# Mutating a nanobody against a PqqD family protein from Rhodothermales

The target, a PqqD family protein from Rhodothermales or possibly one domain of it: MPTTLPPDTPLRRSDRAMHADVNGTAVMLDVEGGQYYGLNEVGTHIWGLLDAPATPAEIAADLPRHFAVEPAEAEAATWAFLADLLDRGMIEPA

The starting binder, a 123-residue nanobody: QVQLVESGGGLVQAGGSLRLSCAASGRTGSIGEVGWFRQAPGKERESVAAISWVGGKTHYADSVKGRFTISRDNSKNTVYLQMNSLKPEDTAVYYCAAILLISPITDDPYDYWGQGTQVTVSS

The two are predicted to dock like this:
């Protein structure tokens, strides 16, 4: 079975990632890779929640408070985004 | 890795309707937004409509407002474009494209594109 990101594992922003707010969206720089990334509105919001360590479950539960989204959709987006950030080294277990 | 496949194109009389589908596969939870674009022969590709994957917020080009409706069914990972009151100037290849929640900053913000489906509206 493929492993999933555990829902209760606290995650934090990696020191590898720098970010700035550009016109309401986050722009990230992977310091080691030199690649700039843009986040969309939902991604920017999730990144903001990681200003302090947060778990995937906490993040997914927050999304319906700010977006017109069903809980299952919020979970899918959260896990996909966090997995992508983890794969890129932009976040890490806290 | 997201793959997009369009379907539903065809030949239709002016005033008629078509429904295009854009089926997404792969890491679809990574999708931030899906848009429909079109390109007529000899013309630049233009935006038609877009929908946020999460939240369902929509945009439309002025030329299609009131006639086209974009929607999504996330249980099927599919975005639809309902095209009503079709006109000959709607004739084009229609493409769906996706922006991820996080993507490299480039000149083209859309990360993944479908192959296109032909829509032909005869008078």
């Amino acid at each position: 079975m493929p492993t999933t990101l555990p829902p209760d594992t606290p995650l934090r922003r990696s020191d590898r990632a720098m970010h700035a707010d550009v016109n309401g969206t986050a722009v990230m720089l992977d310091v080691e890779g030199g690649q700039y990334y843009g986040l969309n509105e939902v991604g920017t919001h999730i990144w903001g929640l990681l200003d302090a360590p947060a778990t995937p479950a906490e993040i997914a539960a927050d999304l319906p408070r700010h977006f017109a989204v069903e809980p299952a959709e919020a979970e899918a987006a959260t896990w996909a985004f966090l997995a992508d950030l983890l794969d890129r080294g932009m976040i890490e277990p806290a | 890795q997201v793959q997009l496949v369009e379907s539903g194109g065809g030949l239709v009389q002016a005033g008629g309707s078509l429904r295009l589908s854009c089926a997404a596969s792969g890491r679809t939870g990574s999708i931030g937004e899906v848009g429909w674009f079109r390109q007529a022969p000899g013309k630049e590709r233009e935006s038609v409509a877009a929908i946020s994957w999460v939240g369902g917020k929509t945009h439309y080009a002025d030329s299609v407002k009131g006639r086209f409706t974009i929607s999504r069914d996330n249980s099927k990972n599919t975005v639809y474009l309902q095209m009503n009151s079709l006109k000959p100037e709607d004739t084009a290849v229609y493409y769906c494209a996706a922006i991820l929640l996080i993507s490299p900053i480039t000149d083209d913000p859309y990360d993944y594109w479908g192959q296109g489906t032909q829509v032909t509206v005869s008078s």

The site on the target comprised strand residues Val27, Met28 and Gln35 through Leu39, the adjoining Asn40, helical Glu41 and Val42, a loop from Phe67 to Val69, and a helical face from Glu73 to Arg88, along with Pro2. Residues are numbered sequentially along each chain, without an antibody numbering scheme.

Every structure and binding outcome here was computed rather than measured. The starting nanobody could not be placed on the target with confidence.

## 1. Ser103Thr

The first candidate changed the binder's Ser103, in CDR3, which had no reliable contacts to assign. The Ser103Thr variant was predicted to bring neither gain nor loss. An extra methyl group left the placement uncertain, and serine stayed.

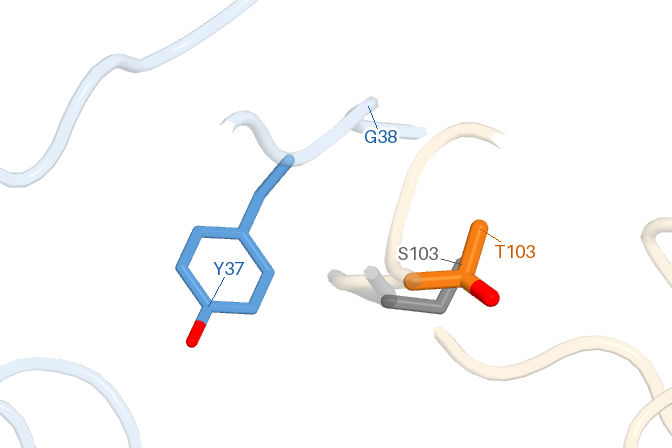
Ser103Thr near the target's Tyr37 and Gly38, with the old side chain gray, the new one orange and target residues blue. Throughout, dashed lines are the polar contacts of just the one model drawn; the text counts only contacts that most of the models share.

## 2. Gly55Ala and Ser103Asn

This candidate paired Gly55Ala in CDR2 with Ser103Asn, at positions whose partners were still undefined. Computationally, it bound comparably to the starting design. There was again no dependable complex to interpret, and neither mutation was kept.

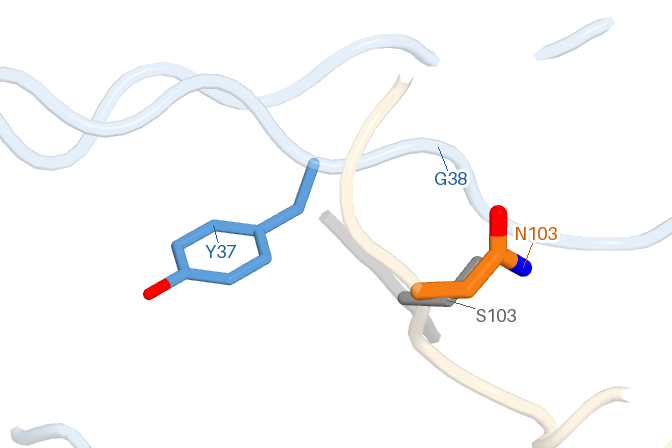
Ser103Asn beside the target's Tyr37 and Gly38.

## 3. Arg27Lys

The binder's Arg27, in CDR1 and likewise without known partners, became lysine. Next to the starting design, the variant was predicted to bind about equally well. Exchanging one positive side chain for another did not settle the orientation, so arginine remained.

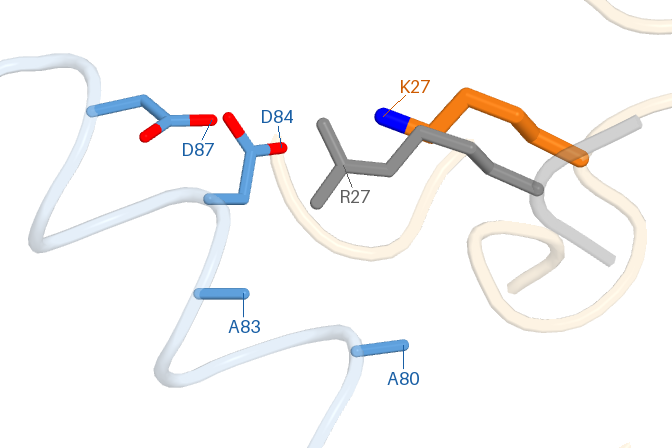
Arg27Lys near the target's Ala80, Ala83, Asp84 and Asp87.

## 4. Val54Ile

Val54Ile enlarged a CDR2 side chain that had no assignable contacts. The variant was a keeper, with better predicted binding.

The nanobody now took up a credible position, with Ile54 lying against the target's Val42, Phe67, Val69 and Ala77. The added carbon probably reached far enough into this nonpolar patch to anchor the loop.

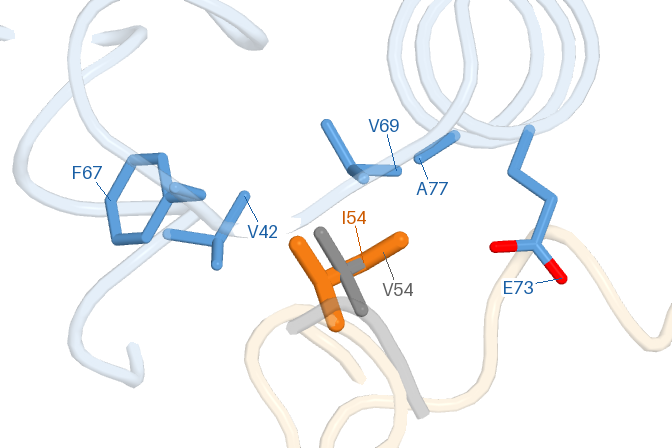
Val54Ile among the target's Val42, Phe67, Val69, Glu73 and Ala77.

## 5. Ile54Ser

Ile54Ser put a small hydroxyl-bearing residue where isoleucine had met the target's Val42, Phe67, Val69 and Ala77. In the calculations, it bound far less favorably than the best design so far. The placement became uncertain again, presumably because serine was too short and polar to cover the patch. Isoleucine stayed.

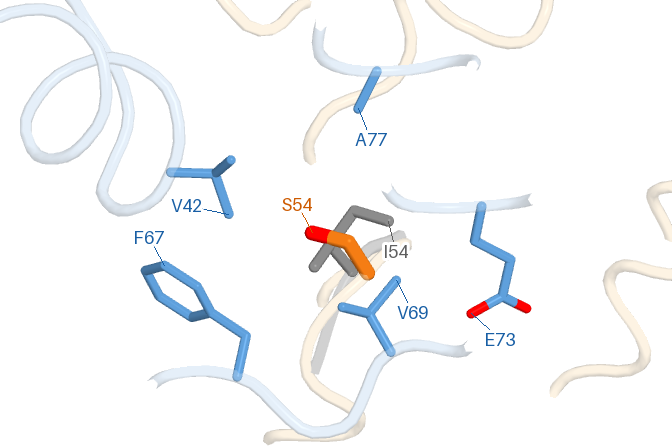
Ile54Ser with the target's Val42, Phe67, Val69 and Ala77.

## 6. Gly29Asn

Gly29Asn added a side chain in CDR1, where glycine had only grazed the target's Ala76, Ala77 and Ala80. Against the best design so far, predicted binding was worse, and the mutation was dropped.

Asn29 rested against Ala76, and the binder's Gly32 gained a backbone hydrogen bond to the target's Asn40. Those contacts did not explain the loss; perhaps the loop needed glycine's small size or flexibility beside the helix.

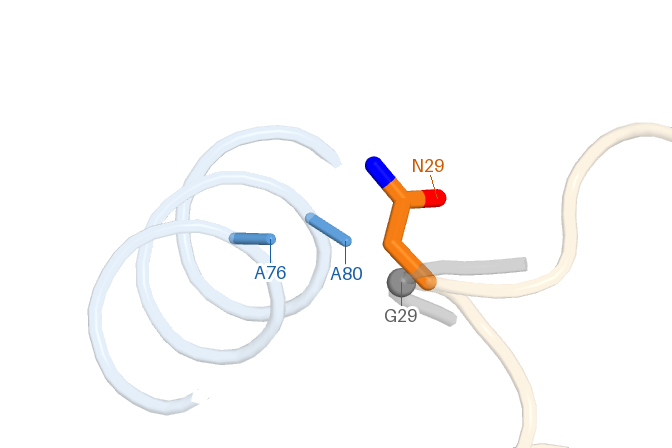
Gly29Asn facing the target's Ala76 and Ala80.

## 7. Ile99Leu and Ser103Phe

Both mutations lay in CDR3. Ile99 had no persistent target contact, while Ser103 formed a backbone-to-backbone hydrogen bond with the target's Gly38. The double variant was predicted to bind far better, and both mutations went forward.

Phe103 kept that bond and laid its ring over the target's Gly38, Leu39 and Asn40, whereas Leu99 still had no steady partner. The binder's Trp53 also gained a hydrogen bond to the target's Glu73, and its Ile102 reached the target's Arg88. A glycine leaves the strand surface open for a flat ring, which offered a plausible explanation, but this candidate could not apportion credit between the mutations.

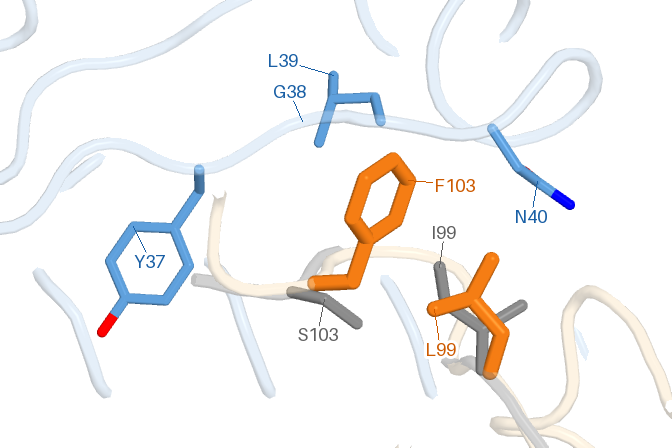
Ser103Phe and Ile99Leu, with the target's Tyr37, Gly38, Leu39 and Asn40.

## 8. Ile54Met and Ile102Gln

This candidate replaced Ile54, then touching the target's Val42, Phe67 and Val69, and CDR3's Ile102, nestled against the target's Tyr37, Leu39, Phe81 and Arg88. Computationally, it bound much less well than the best design so far and was discarded.

Met54 kept its predecessor's partners and added Leu63. Gln102 hydrogen-bonded to Asp84 but gave up Leu39 and Arg88, and the binder's Pro104 lost the target's Tyr37. Burying a polar amide may have been costly, although methionine could also have contributed.

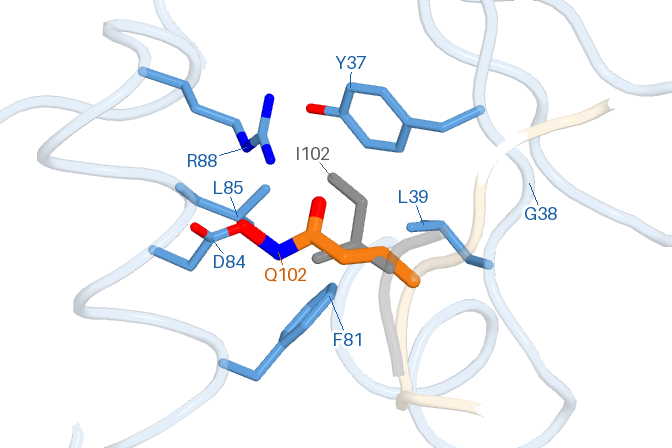
Ile102Gln among the target's Tyr37, Leu39, Phe81, Asp84 and Arg88.

## 9. Leu101Met

Leu101, in CDR3, shared a backbone hydrogen bond with the target's Asn40 and touched its Val42, Ala77 and Phe81. Compared with the best design so far, Leu101Met was predicted to bind better, and it was carried forward.

Methionine preserved those interactions and also leaned against Asn40. Its flexible, unbranched chain may have fitted the space more comfortably. The gain came even though the binder's Trp53 lost its bond to Glu73 and Phe103 lost contact with Asn40.

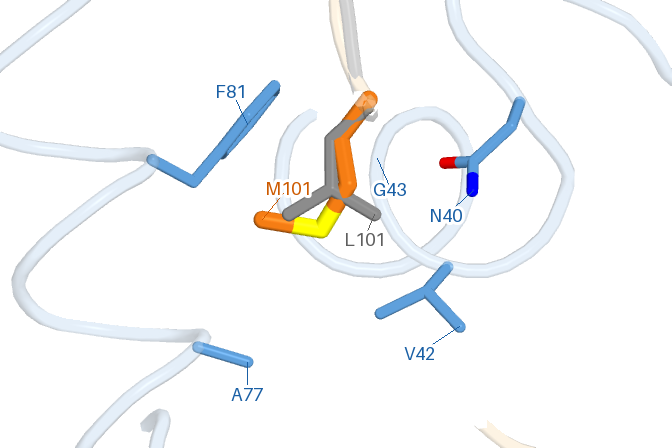
Leu101Met among the target's Asn40, Val42, Ala77 and Phe81.

## 10. Ser30Tyr and Phe103Tyr

Tyrosines replaced CDR1's Ser30, which skimmed the target's Ala80 and Asp84, and Phe103, which covered its Gly38 and Leu39. The variant offered no predicted gain or loss and was not adopted.

Tyr30 settled against Ala80 and Asp84, Tyr103 kept the backbone bond and extended to Asn40, and the binder's Ile102 reached the target's Leu85. However, the binder's Arg27 lost its hydrogen bond to the Ala80 backbone and its salt bridge with Asp84, and Met101 left the target's Val42. These changes may have cancelled out.

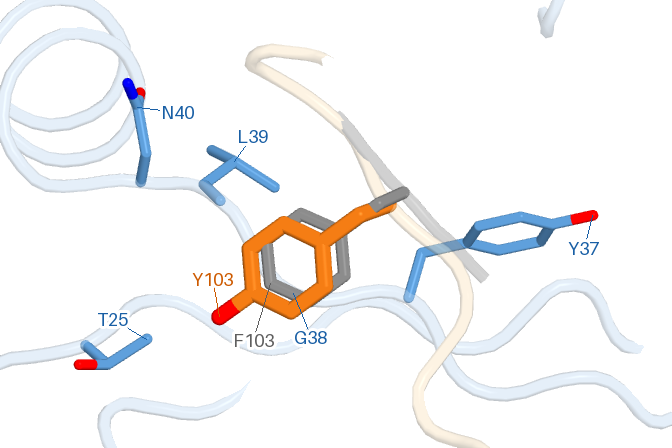
Phe103Tyr over the target's Tyr37, Gly38, Leu39 and Asn40.

## 11. Ser30Phe and Pro104Trp

Aromatics replaced Ser30, with its light contact to the target's Ala80 and Asp84, and CDR3's Pro104, which lay against the target's Tyr37. The modelled binding was far poorer than that of the best design so far, and the pair was rejected.

The nanobody could no longer be positioned reliably. Since a ring at position 30 had been tolerated in candidate 10, losing proline's compact shape and backbone restraint was the likelier cause, though it was never tested alone.

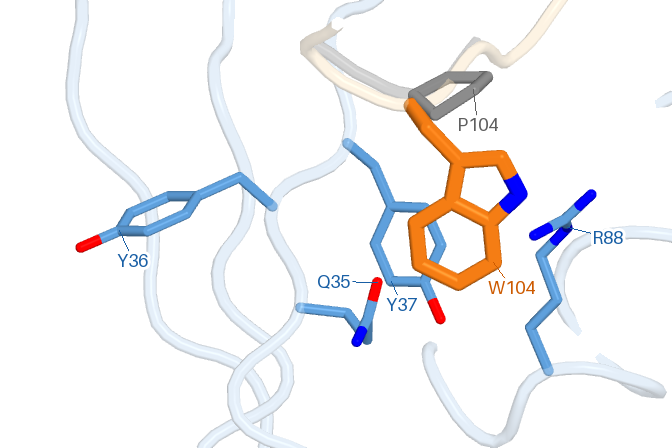
Pro104Trp near the target's Gln35, Tyr36, Tyr37 and Arg88.

## 12. Ile54Asp

Ile54Asp introduced a negative charge where isoleucine touched the target's Val42, Phe67 and Val69. Next to the best design so far, it was expected to bind far worse and was set aside.

Asp54 merely brushed Phe67, Ala68 and Val69, and the binder's Arg27 lost its bond to the target's Ala80 backbone. A carboxylate is costly to strip of water, and this nonpolar patch probably offered nothing in return.

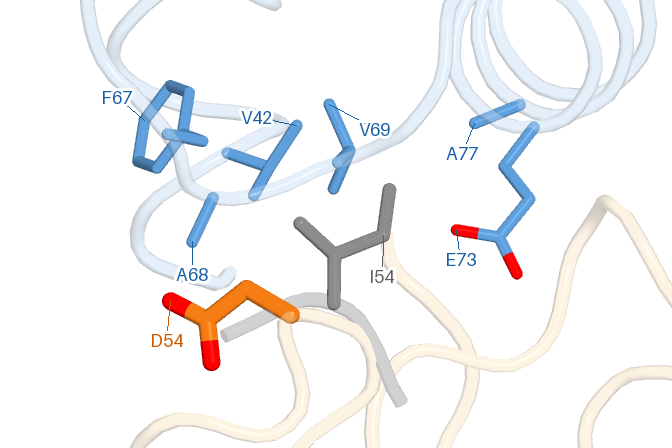
Ile54Asp beside the target's Val42, Phe67, Ala68 and Val69.

## 13. Lys57His

Lys57, in CDR2, formed a salt bridge with the target's Glu41. The Lys57His variant came out about even in predicted binding, so lysine stayed. Histidine made only glancing contact with Glu41, suggesting that the bridge contributed little, as is common for ion pairs exposed to water.

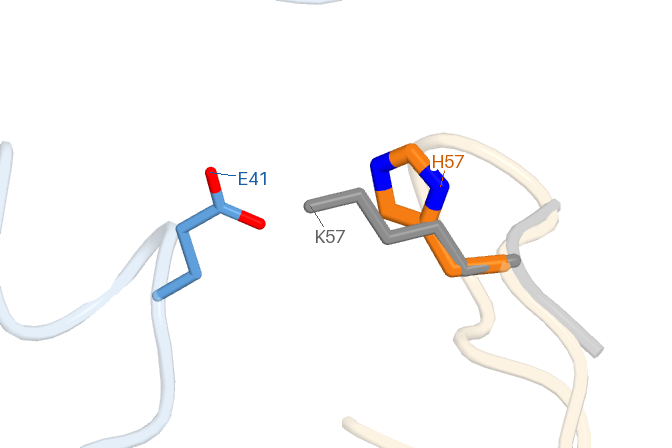
Lys57His opposite the target's Glu41.

## 14. Gly29Phe and Phe103Tyr

This candidate changed Gly29, in faint contact with the target's Ala76, Ala77 and Ala80, and Phe103, lying over its Gly38 and Leu39. Computationally, it bound less favorably than the best design so far and was not kept.

Tyr103 reproduced phenylalanine's contacts. Phe29 pressed against Ala76, while the binder's Arg27 lost its bonds to the target's Ala80 and Asp84. Crowding at position 29 would fit the earlier asparagine result, but the two mutations were not separated.

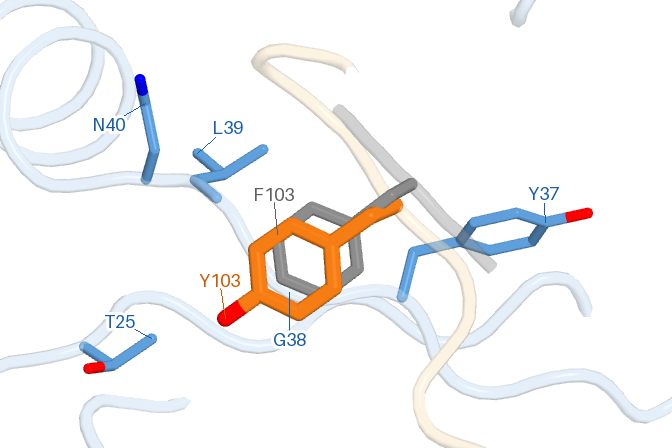
Phe103Tyr alongside the target's Tyr37, Gly38, Leu39 and Asn40.

## 15. Ile102Trp

Ile102Trp put a much larger residue where isoleucine met the target's Tyr37, Leu39, Phe81 and Arg88. Relative to the best design so far, it was predicted to bind worse, and isoleucine remained.

Trp102 retained those partners and added Met28 and Asp84. The binder's Arg27 and Pro104 also gained contact with the target's Ala80 and Gln35, respectively. The broader interface did not account for the decline; the rigid indole may have fitted awkwardly.

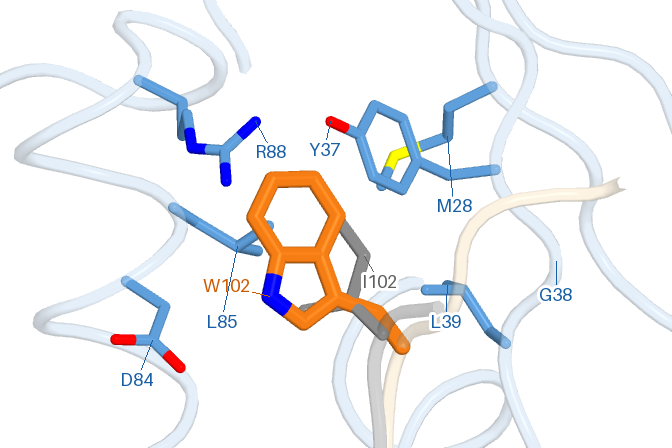
Ile102Trp among the target's Met28, Tyr37, Leu39, Asp84 and Arg88.

## 16. Phe103Leu

Phe103Leu removed the ring covering the target's Gly38 and Leu39. The variant was dropped, with far worse predicted binding.

Leu103 kept the backbone bond and contact with Gly38 but no longer reached Leu39, and the binder's Arg27 lost its salt bridge with the target's Asp84. New contacts did not compensate: the binder's Gly55 made a backbone bond with the target's Ala68, and Ile102 touched its Leu85. Hydrophobicity alone seemed insufficient here without a broad, flat ring.

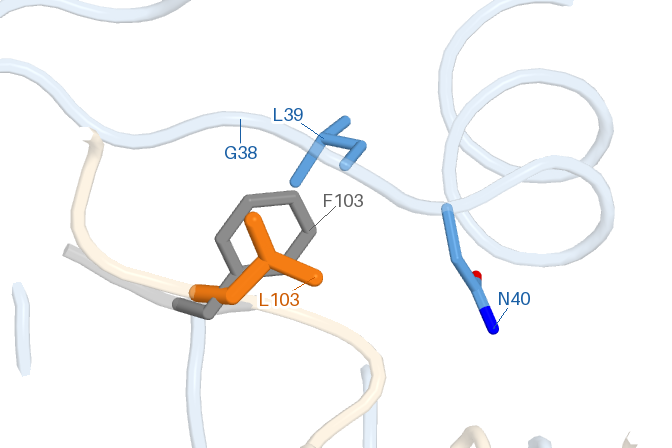
Phe103Leu over the target's Gly38, Leu39 and Asn40.

## 17. Ile54Phe

Ile54Phe presented a ring to the target's Val42, Phe67 and Val69, where isoleucine had sat. In the calculations, it bound less well than the best design so far and was not retained.

Phe54 kept Val42 and Val69 but traded Phe67 for Glu73 and Ala77, and the binder's Arg27 lost its bridge to the target's Asp84. The ring was probably too bulky to sit as isoleucine had.

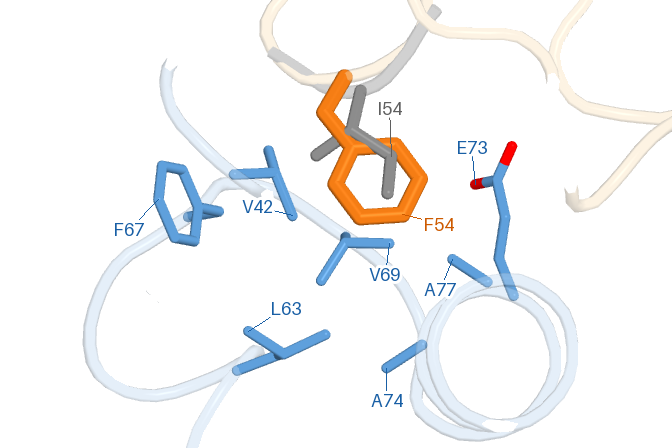
Ile54Phe among the target's Val42, Phe67, Val69, Glu73 and Ala77.

## 18. Ile102His

Ile102His placed a polar ring where isoleucine touched the target's Tyr37, Leu39, Phe81 and Arg88. Next to the best design so far, its predicted binding was worse, so isoleucine stayed.

His102 touched Phe81 and hydrogen-bonded to Asp84 but lost Tyr37, Leu39 and Arg88. As with glutamine, the new bond apparently did not repay the lost packing.

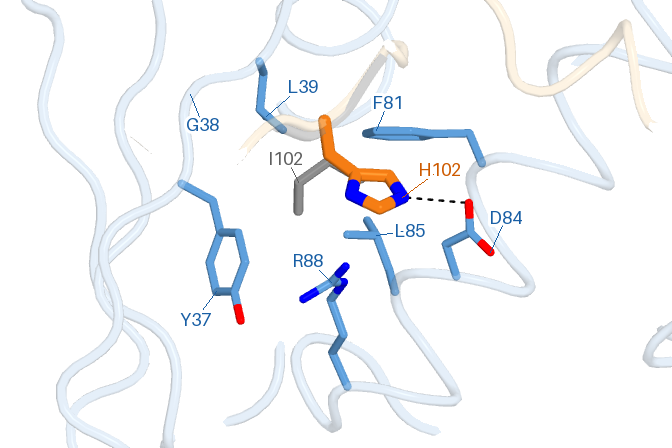
Ile102His among the target's Tyr37, Leu39, Phe81, Asp84 and Arg88.

## The best design and what this target wants

Candidate 9 was the best overall, carrying Val54Ile, Ile99Leu, Leu101Met and Ser103Phe. It had a confidently modelled interface and was predicted to bind far better than the start.

Its sequence: QVQLVESGGGLVQAGGSLRLSCAASGRTGSIGEVGWFRQAPGKERESVAAISWIGGKTHYADSVKGRFTISRDNSKNTVYLQMNSLKPEDTAVYYCAALLMIFPITDDPYDYWGQGTQVTVSS

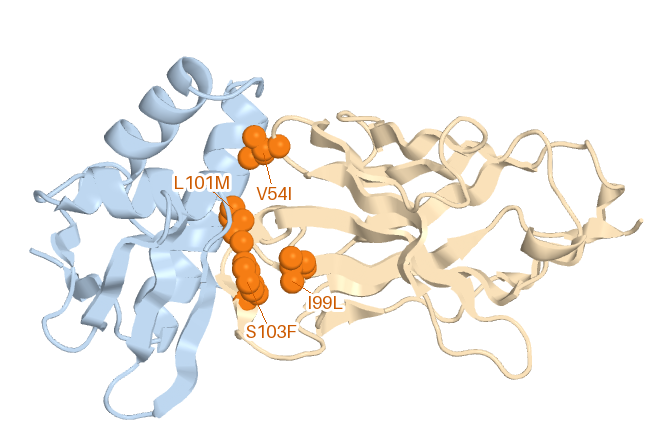
The whole final complex, with the target pale blue, the binder pale orange and side chains that differ from the start as orange spheres.

The predictions favored a CDR3 running along the target's strand, with the backbones of Met101, Phe103 and Ile105 bonded to the target's Asn40, Gly38 and Tyr36, respectively. They favored flexible methionine at 101 against the target's Val42, Ala77 and Phe81, a compact aliphatic residue at 102 between its Leu39 and Phe81, and an aromatic ring at 103 over its Gly38. The binder's Pro104 and Ile105 covered the target's Tyr37, with Ile105 also reaching Val27. In CDR2, isoleucine at 54 best suited the target's Val42, Phe67 and Val69.

Salt bridges joined the binder's Arg27, Lys57 and framework Arg72 to the target's Asp84, Glu41 and Glu73, respectively. The first two could be lost in candidates with little predicted change, and the third was untested.

The predictions argued against small, charged or aromatic residues at binder position 54, polar or oversized ones at 102, leucine at 103 and, less certainly, replacing Gly29 or Pro104. Above all, they favored nonpolar side chains of the right shape over extra bulk or an added hydrogen bond.